# Substitutions in a minibinder against a BsuPI domain protein

The site posed a mixed chemical problem: a strand offered backbone hydrogen bonds and exposed leucine and phenylalanine side chains, while arginines and polar loops lay close by. The target was an intracellular proteinase inhibitor BsuPI domain-containing protein from Roseisolibacter, possibly one domain of it, and the partner was a 73-residue minibinder. All structures and outcomes here were computed, and none was measured in an assay.

Target: MFACGGPLPHVGGELLATVRPGTPDSAKASSAGATHAPRPHRARGDTLVGAALSVHTEDGVEFALAVENPGKHRVELSFPDGRTKEFVVYDAAGHEVWRWSRGRLFTQNMQTKMLASGDSVVYAERWAAPAPGRYTVVAQLRSANYPIVKQSAFVVPATPATGAVAQLAAH

Starting binder: LPFDEGSTVTATYEKYDEDTGRTYTYKFKVLVVDASSRTTILKLIDDDDDDEEERLYEVEWDDDGNNARIKEV

The predicted pose of the binder on its target:
């Protein structure tokens, strides 16, 4: 009987057994909005990578961090591990209410992503079934050589769609 | 997928706390890889106990194979 209380949290216990059979088919990222390049930061000589954060609230909330290489030379994004991006949402009181990385495993392998001149890549994730309210998302590219932090305020409406207005007008 | 059956992998787990997330590092033996569903069966490796209870996790990987959601056993 050689049970050893290692430093493991309850990863294999209660937390892992609580997977609900919700709607798991949100594996699709759609770029619903037109975007223009964000304002580049002039302070650094290697600021040739542009970034834009967009937030779409039509079906849950989709966060998209677009990273582009507007320069003439290729760029190699380097990442120390599999946690290449992060999205954290805070409510109006400043409390963290959602984090994309929660409850996920990440590889420890170094990652790279090549961006040719004029190319872009989008890091997108979805917050399903948020409560109505006002929020701020902080999005990160966790690159070792091109770290990016963007934030955006957004509103989750109390009622996504209602036909009652049209019926009232027809009266 | 990034893993071969029979290999050993190291992965970190992000657990949300009220103030800050905590990151835990685990080693796993890769038992089964199903590339069509992007799933893997991992056996938790515990250096201090050789004939312990088996801790198995079914995980579903993202498109790049760098992160996974743990599925219910």
């Amino acid at each position: 009987m050689f049970a050893c209380g290692g430093p493991l949290p309850h990863v294999g216990g209660e937390l892992l057994a609580t997977v609900r059979p919700g709607t798991p088919d949100s594996a699709k990222a759609s770029s619903a909005g037109a975007t223009h390049a964000p304002r580049p930061h002039r302070a650094r000589g290697d600021t040739l990578v542009g970034a834009a954060l967009s937030v779409h609230t039509e079906d849950g909330v989709e966060f998209a961090l677009a990273v582009e290489n507007p320069g003439k030379h290729r760029v190699e994004l380097s990442f120390p591990d599999g946690r290449t991006k992060e999205f954290v949402v805070y409510d109006a009181a400043g409390h963290e209410v959602w984090r994309w990385s929660r409850g996920r495993l990440f590889t420890q392998n170094m990652q790279t992503k090549m961006l040719a001149s004029g190319d872009s890549v989008v890091y997108a994730e979805r917050w399903a079934a948020p409560a109505p309210g006002r929020y701020t998302v902080v999005a990160q590219l966790r690159s070792a050589n091109y770290p990016i932090v963007k934030q955006s305020a957004f509103v989750v409406p109390a009622t996504p769609a209602t036909g009652a207005v049209a019926q009232l007008a027809a009266h | 997928l990034p893993f071969d059956e029979g290999s050993t992998v190291t992965a970190t787990y992000e657990k949300y706390d009220e103030d800050t997330g905590r990151t835990y590092t685990y080693k796993f033996k890769v038992l089964v890889v199903d590339a069509s569903s992007r799933t893997t069966i991992l056996k938790l490796i515990d250096d201090d106990d050789d004939d312990e209870e088996e801790r198995l996790y079914e995980v579903e990987w993202d498109d790049d194979g760098n992160n996974a959601r743990i599925k219910e056993v």

The binder's first and fifth strands initially made backbone hydrogen bonds along target residues Gly103 to Thr107. Every substitution was made in the binder, and each candidate was compared with the parent sequence, the best design up to that point.

## Glu14Val/Lys27Arg

Glu14, in the first strand, formed a salt bridge with target Arg83 and lay against Ser101, whereas Lys27 had no steady contact. The candidate outperformed the starting design in silico and became the parent sequence.

In a shifted pose, Val14 kept the backbone bonds to target Gly103 and Arg104 and packed against Ser101, Arg102 and Phe106. Arg27 made no lasting contact. Nonpolar packing by a strand-favoring residue probably outweighed the lost salt bridge, although the substitutions were not separated.

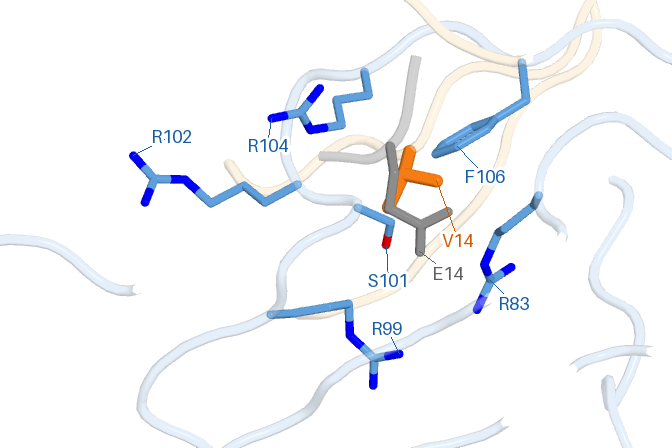
Glu14Val near target Arg83, Ser101, Arg102 and Phe106, with the old side chain gray, the new one orange and target residues blue. These views use one predicted model apiece and draw its polar contacts as dashes; only those that persist from model to model count as bonds in the text.

## Pro2Lys/Arg55Lys

Pro2 grazed target Thr107, and Arg55, in the fourth strand, grazed Leu8 and Pro9. The pair was predicted to be tolerated without gain, so the parent sequence was kept. The pose moved and neither lysine engaged the target, suggesting that the original contacts contributed little.

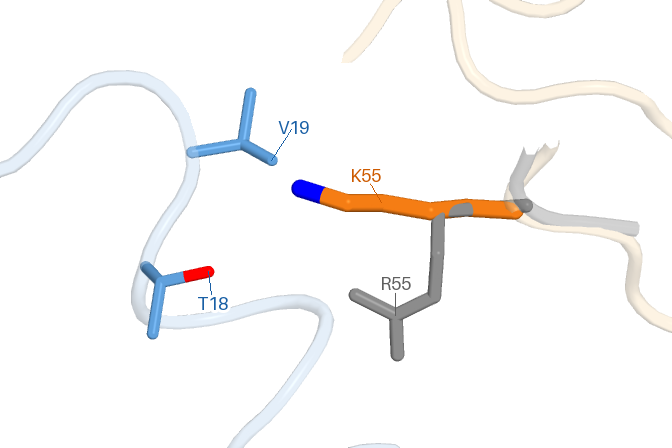
Arg55Lys near target Thr18 and Val19, with the parent overlaid on the new pose.

## Val14Arg/Thr25Ser

Val14 sat against target Ser101, Arg102 and Phe106, while Thr25, in the second strand, only brushed Gln108. This candidate ranked far worse, and no reliable complex was modelled. A long cation at position 14 would lie close to target Arg83 and Arg102, making repulsion a plausible cause.

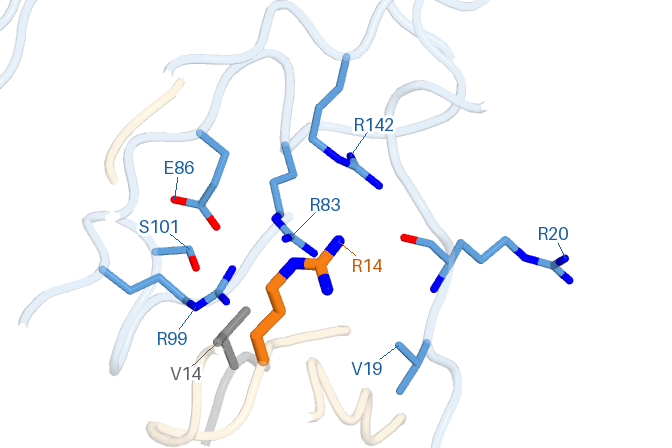
Val14Arg overlaid on the parent pose, near target Arg83, Arg99 and Ser101.

## Tyr24Gln/Val59Gln

Tyr24, in the second strand, rested on target Gly13, and Val59, in the fourth, touched Leu105. The modelled interface deteriorated sharply, leaving the binder's placement uncertain. Flexible polar amides were probably poor replacements for a flat ring and a nonpolar branch, but either could have been responsible.

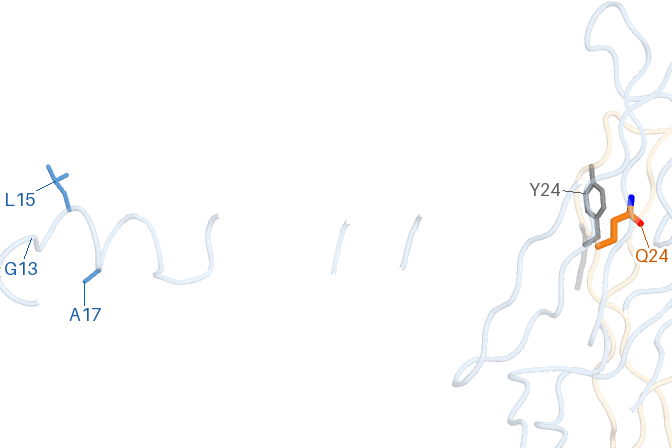
Tyr24Gln near target Gly13, Leu15 and Ala17.

## Val14Lys/Tyr16Phe

Val14 and Tyr16, both in the first strand, shared contact with target Arg102. Replacing them was predicted to be severely damaging, and no dependable pose emerged. This second cation at position 14 strengthened the case for repulsion by the target's arginines, though removing the Tyr16 hydroxyl may also have mattered.

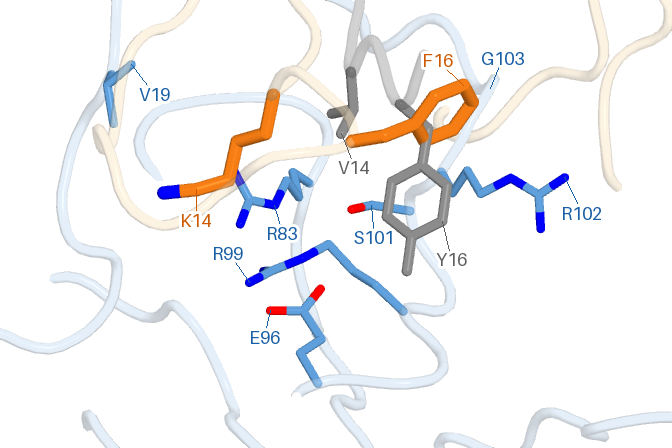
Val14Lys/Tyr16Phe overlaid on the parent pose, near target Arg83, Glu96, Arg99 and Arg102.

## Thr20Met/Leu42Ile

Thr20, in the second strand, lightly touched target Glu96 and Arg99, and Leu42, in the third, just reached Leu105. The pair was computed to be strongly unfavorable. The binder shifted, with Met20 making no steady contact and Ile42 still grazing target Leu105. These small contact changes did not explain the loss.

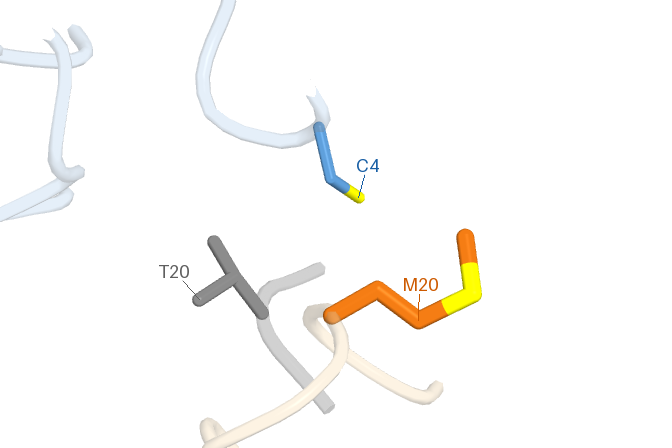
Thr20Met near target Cys4, with the parent overlaid on the new pose.

## Phe28Lys/Ala68Trp

Phe28, in the second strand, packed against target Leu105, and Ala68, in the fifth, bonded to that leucine's backbone. The candidate underperformed in silico.

Lys28 had no stable partner, and Trp68 lay against target Thr107 without the backbone bond. In the altered pose, binder Thr23 gained contacts with target Glu96 and Arg99, but Thr10, Tyr13 and Trp61 each lost an interaction. Disrupting both packing and strand pairing at target Leu105 was the likely cost.

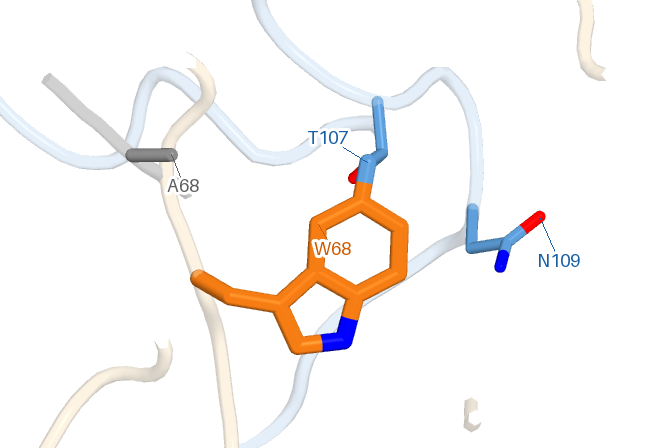
Ala68Trp near target Thr107 and Asn109, with the parent overlaid on the new pose.

## Tyr26Arg/Asp49Glu

Tyr26, in the second strand, lay on target Pro9, while the loop residue Asp49 had no steady contact. The result ranked far below the parent sequence. Neither new residue engaged the target, the pose changed, and binder Tyr13 lost target Leu8. Aromatic rings pack well on proline, so losing Tyr26 was the likelier cause.

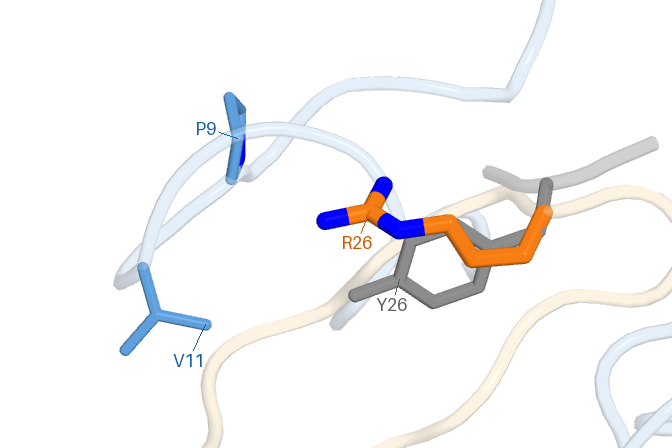
Tyr26Arg near target Pro9 and Val11.

## Gly21Tyr/Asp62Trp

Neither Gly21, in the second strand, nor Asp62, in a loop, contacted the target consistently. The substitutions were computed to be neutral and were not carried forward.

In a shifted pose, Tyr21 packed against target Arg99 and Trp62 brushed Arg104. Binder Asn66 gained a hydrogen bond to target Gln111, and binder Asp63 formed a salt bridge with target Lys85 but approached Glu125. Repulsion between the acids may have offset the gains.

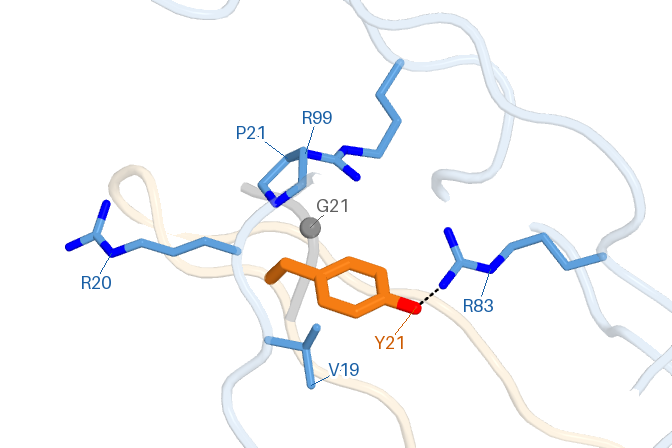
Gly21Tyr near target Arg83 and Arg99.

## Thr10Tyr/Tyr13Met

In the first strand, Thr10 packed on and made a backbone bond with target Gln108, and Tyr13 covered Leu8, Gly103 and Arg104. The candidate underperformed by a wide margin in silico and could not be placed with confidence. Methionine may have failed to bridge the two target segments, or the new tyrosine may have been too bulky.

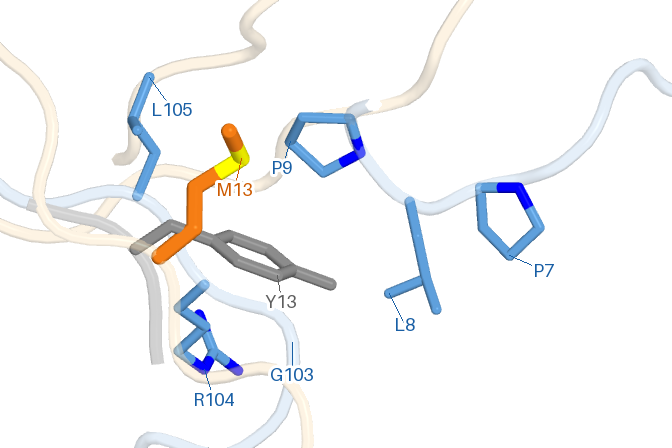
Tyr13Met overlaid on the parent pose, near target Leu8, Gly103, Arg104 and Leu105.

## Tyr13Phe/Asn67Ile

Tyr13 spanned target Leu8, Gly103 and Arg104. Asn67, in the fifth strand, hydrogen-bonded to target Arg104 and touched Trp100 and Phe106. This pair was predicted to be highly damaging, with no reliable pose. Both substitutions removed a polar group, and isoleucine could not reproduce the asparagine's side-chain hydrogen bonding, but their effects were not separable.

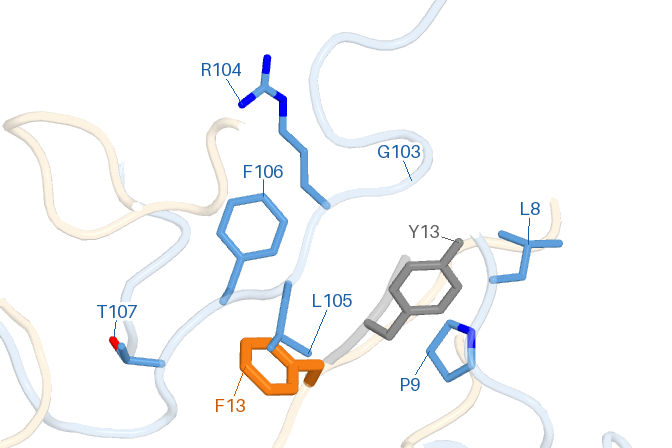
Tyr13Phe overlaid on the parent pose, near target Leu8, Arg104 and Leu105.

## Tyr57Thr/Ala68Val

Tyr57, in the fourth strand, skimmed target Leu8 and Pro9, and Ala68 paired with the Leu105 backbone. The candidate ranked much worse and lacked a well-defined complex. Valine may have crowded the strand pairing, as tryptophan perhaps had, while threonine offered less surface to the target loop.

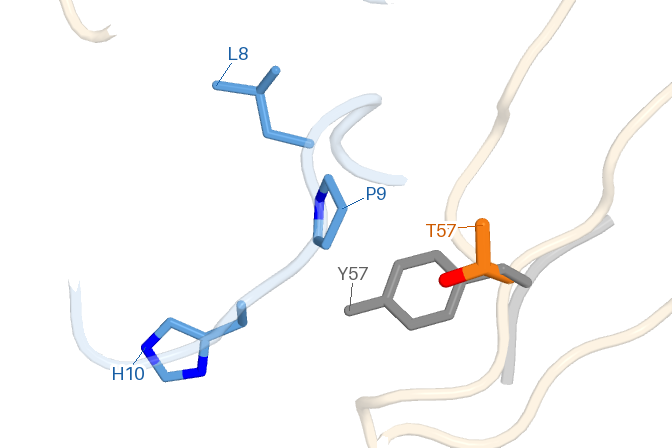
Tyr57Thr overlaid on the parent pose, near target Leu8, Pro9 and His10.

## Ala11Leu/Thr23Ile

Ala11, in the first strand, touched target Leu105, and Thr23, in the second, grazed Arg83. The modelled interface improved, and this candidate became the parent sequence.

Leu11 reached both target Leu105 and Thr107, while Ile23 packed on target Leu16 and made a backbone bond with target Glu14. Binder Leu44 gained contact with target Leu8, although binder Thr10 lost its backbone bond. Added nonpolar surface against the target's leucines probably helped, with credit assignable only to the pair.

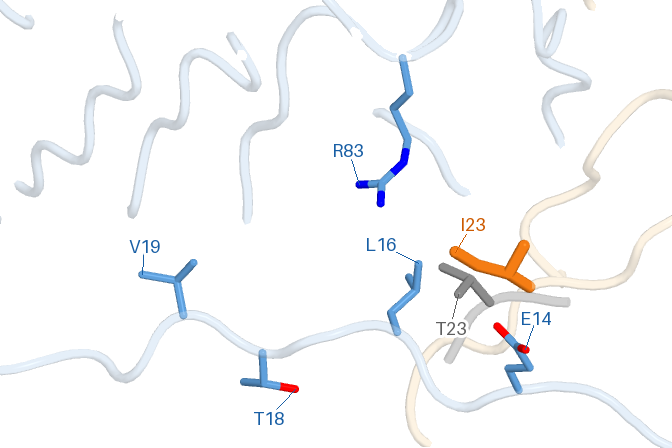
Thr23Ile near target Glu14, Leu16 and Arg83.

## Thr10Pro/Ile70Val

Thr10 rested against target Gln108, and Ile70, in the fifth strand, touched Pro7, Leu8 and Leu105. The combination was predicted to be advantageous and was adopted as the parent sequence.

Pro10 still packed on target Gln108, whereas Val70 retained only Leu105. Binder Leu56 gained a backbone bond with target Gly5, and binder Tyr57 packed on Gly5 and bonded to the Gly6 backbone. The smaller valine may have let this target loop settle against the fourth strand. Proline's missing amide hydrogen perhaps cost little because position 10 had already lost its backbone bond.

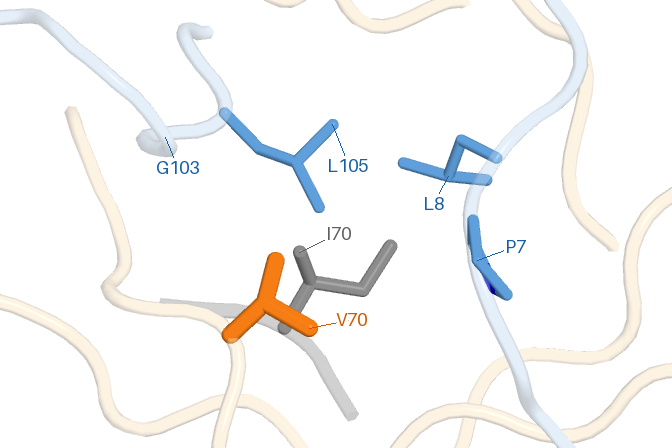
Ile70Val near target Pro7, Leu8 and Leu105.

## Glu18Asp/Val59Ala

The loop residue Glu18 had no steady contact, and Val59 now only grazed target Leu105. The pair was computed to be unfavorable.

Asp18 made a hydrogen bond involving backbone with target Arg102, and Ala59 still brushed Leu105. The pose shifted, adding a backbone bond from binder Val70 to target Gly103 but separating binder Tyr13 from target Leu8 and Arg104, and binder Phe3 from target Thr107. The lost aromatic packing apparently outweighed the gains.

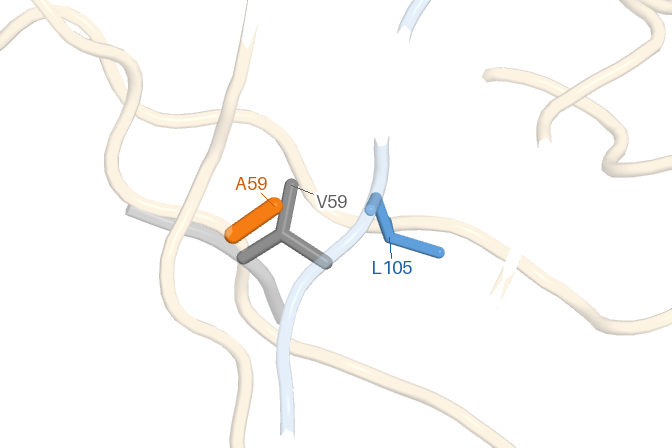
Val59Ala beside target Leu105.

## Tyr13Leu/Phe28Val

Tyr13 and Phe28 both packed against target Leu8 and Leu105, with Tyr13 also covering Gly103 and Arg104. The modelled interface deteriorated greatly.

Leu13 touched only target Leu105 and Thr107, and Val28 made no steady contact. As the pose moved, binder Lys15 and Tyr16 lost hydrogen bonds to target His10 and Glu96, respectively. The smaller side chains probably could not span the two target leucines.

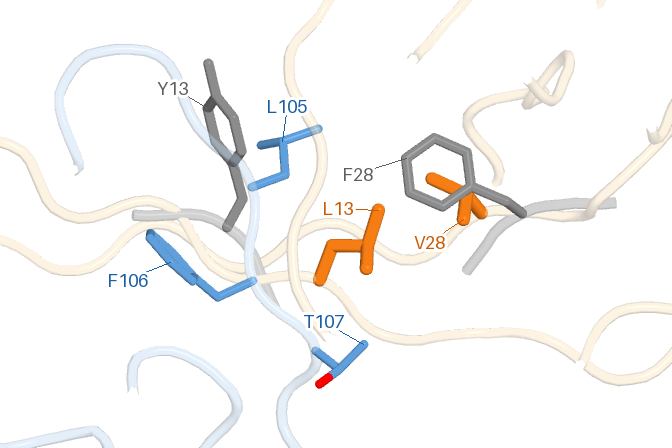
Tyr13Leu/Phe28Val near target Leu105, Phe106 and Thr107, with the parent overlaid on the new pose.

## Tyr13Leu/Lys43Arg

Tyr13 bridged target Leu8 and the Gly103 to Leu105 stretch, while Lys43, in the third strand, had no regular contact. The candidate ranked worse.

Leu13 kept target Gly103 and Leu105 but not Leu8 or Arg104, and Arg43 remained unengaged. The pose shifted, and the same Lys15 and Tyr16 bonds were lost. This implicated Tyr13Leu, and the milder decline suggested that Phe28Val had added to the previous one.

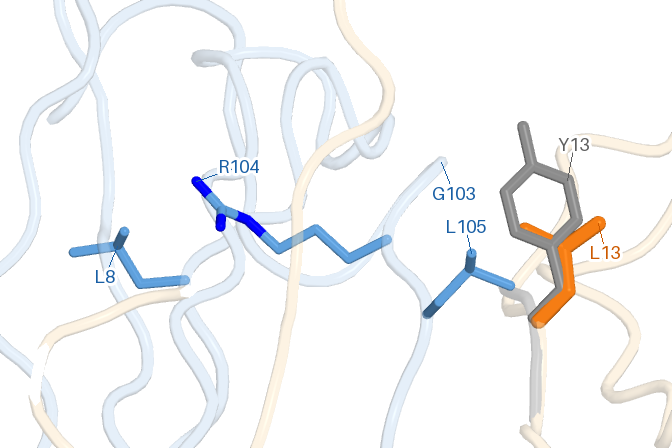
Tyr13Leu near target Leu8, Gly103, Arg104 and Leu105.

## Phe28Val/Asn66Leu

Phe28 lay against target Leu8 and Leu105, and the loop residue Asn66 touched target Gly82 and bonded through its backbone to Thr107. The candidate underperformed severely in silico.

Leu66 preserved those interactions and added target Gln111, but Val28 again lost both leucines. In the displaced pose, binder Tyr13 lost target Leu8 and binder Lys15 lost target His10. Removal of the Phe28 ring was the more likely cause.

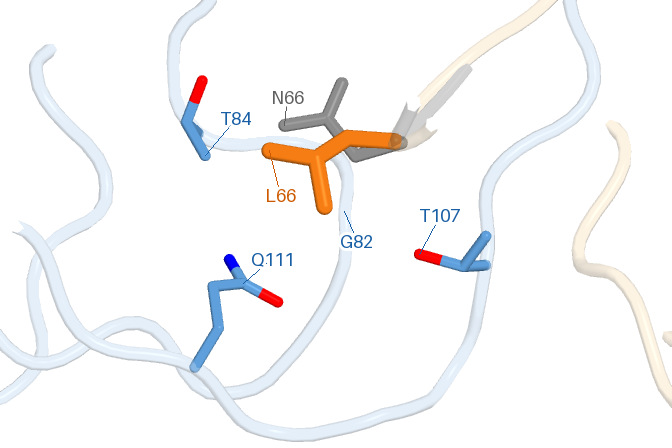
Asn66Leu near target Gly82, Thr107 and Gln111.

## Thr10Pro/Ala11Leu/Glu14Val/Thr23Ile/Lys27Arg/Ile70Val

The best design overall carried these six substitutions. It ranked far better than the starting binder, and its interface was predicted with confidence.

Final binder: LPFDEGSTVPLTYVKYDEDTGRIYTYRFKVLVVDASSRTTILKLIDDDDDDEEERLYEVEWDDDGNNARVKEV

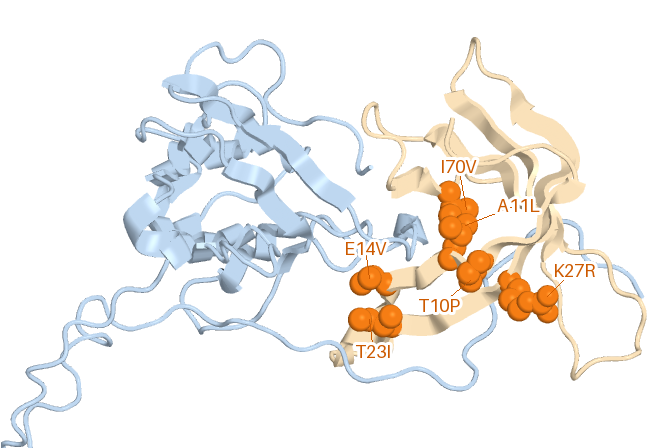
The final complex, with the target pale blue, the binder pale orange and the substituted side chains as orange spheres.

## What the predictions favored

The predictions favored backbone pairing with target Gly103 to Thr107 through binder positions 12, 14, 66 and 68, with nonpolar cover over target Leu8 and Leu105. That cover came from the rings of Tyr13 and Phe28, supported by Leu11 and a compact Val70. Small, uncharged valine suited position 14. Along the target's N-terminal loop, the preferred design used Ile23 against Leu16, and Tyr24, Tyr26 and Tyr57 as flat packing surfaces. It also retained a hydrogen-bonding Asn67 beside target Arg104.

The predictions disfavored cations at position 14, replacement of Tyr13, Tyr24, Tyr26 or Phe28, and enlargement of Ala68. Extra aromatic contacts at positions 21 and 62 brought no computed gain. Because all substitutions were made in pairs, these preferences for individual positions remained inferences.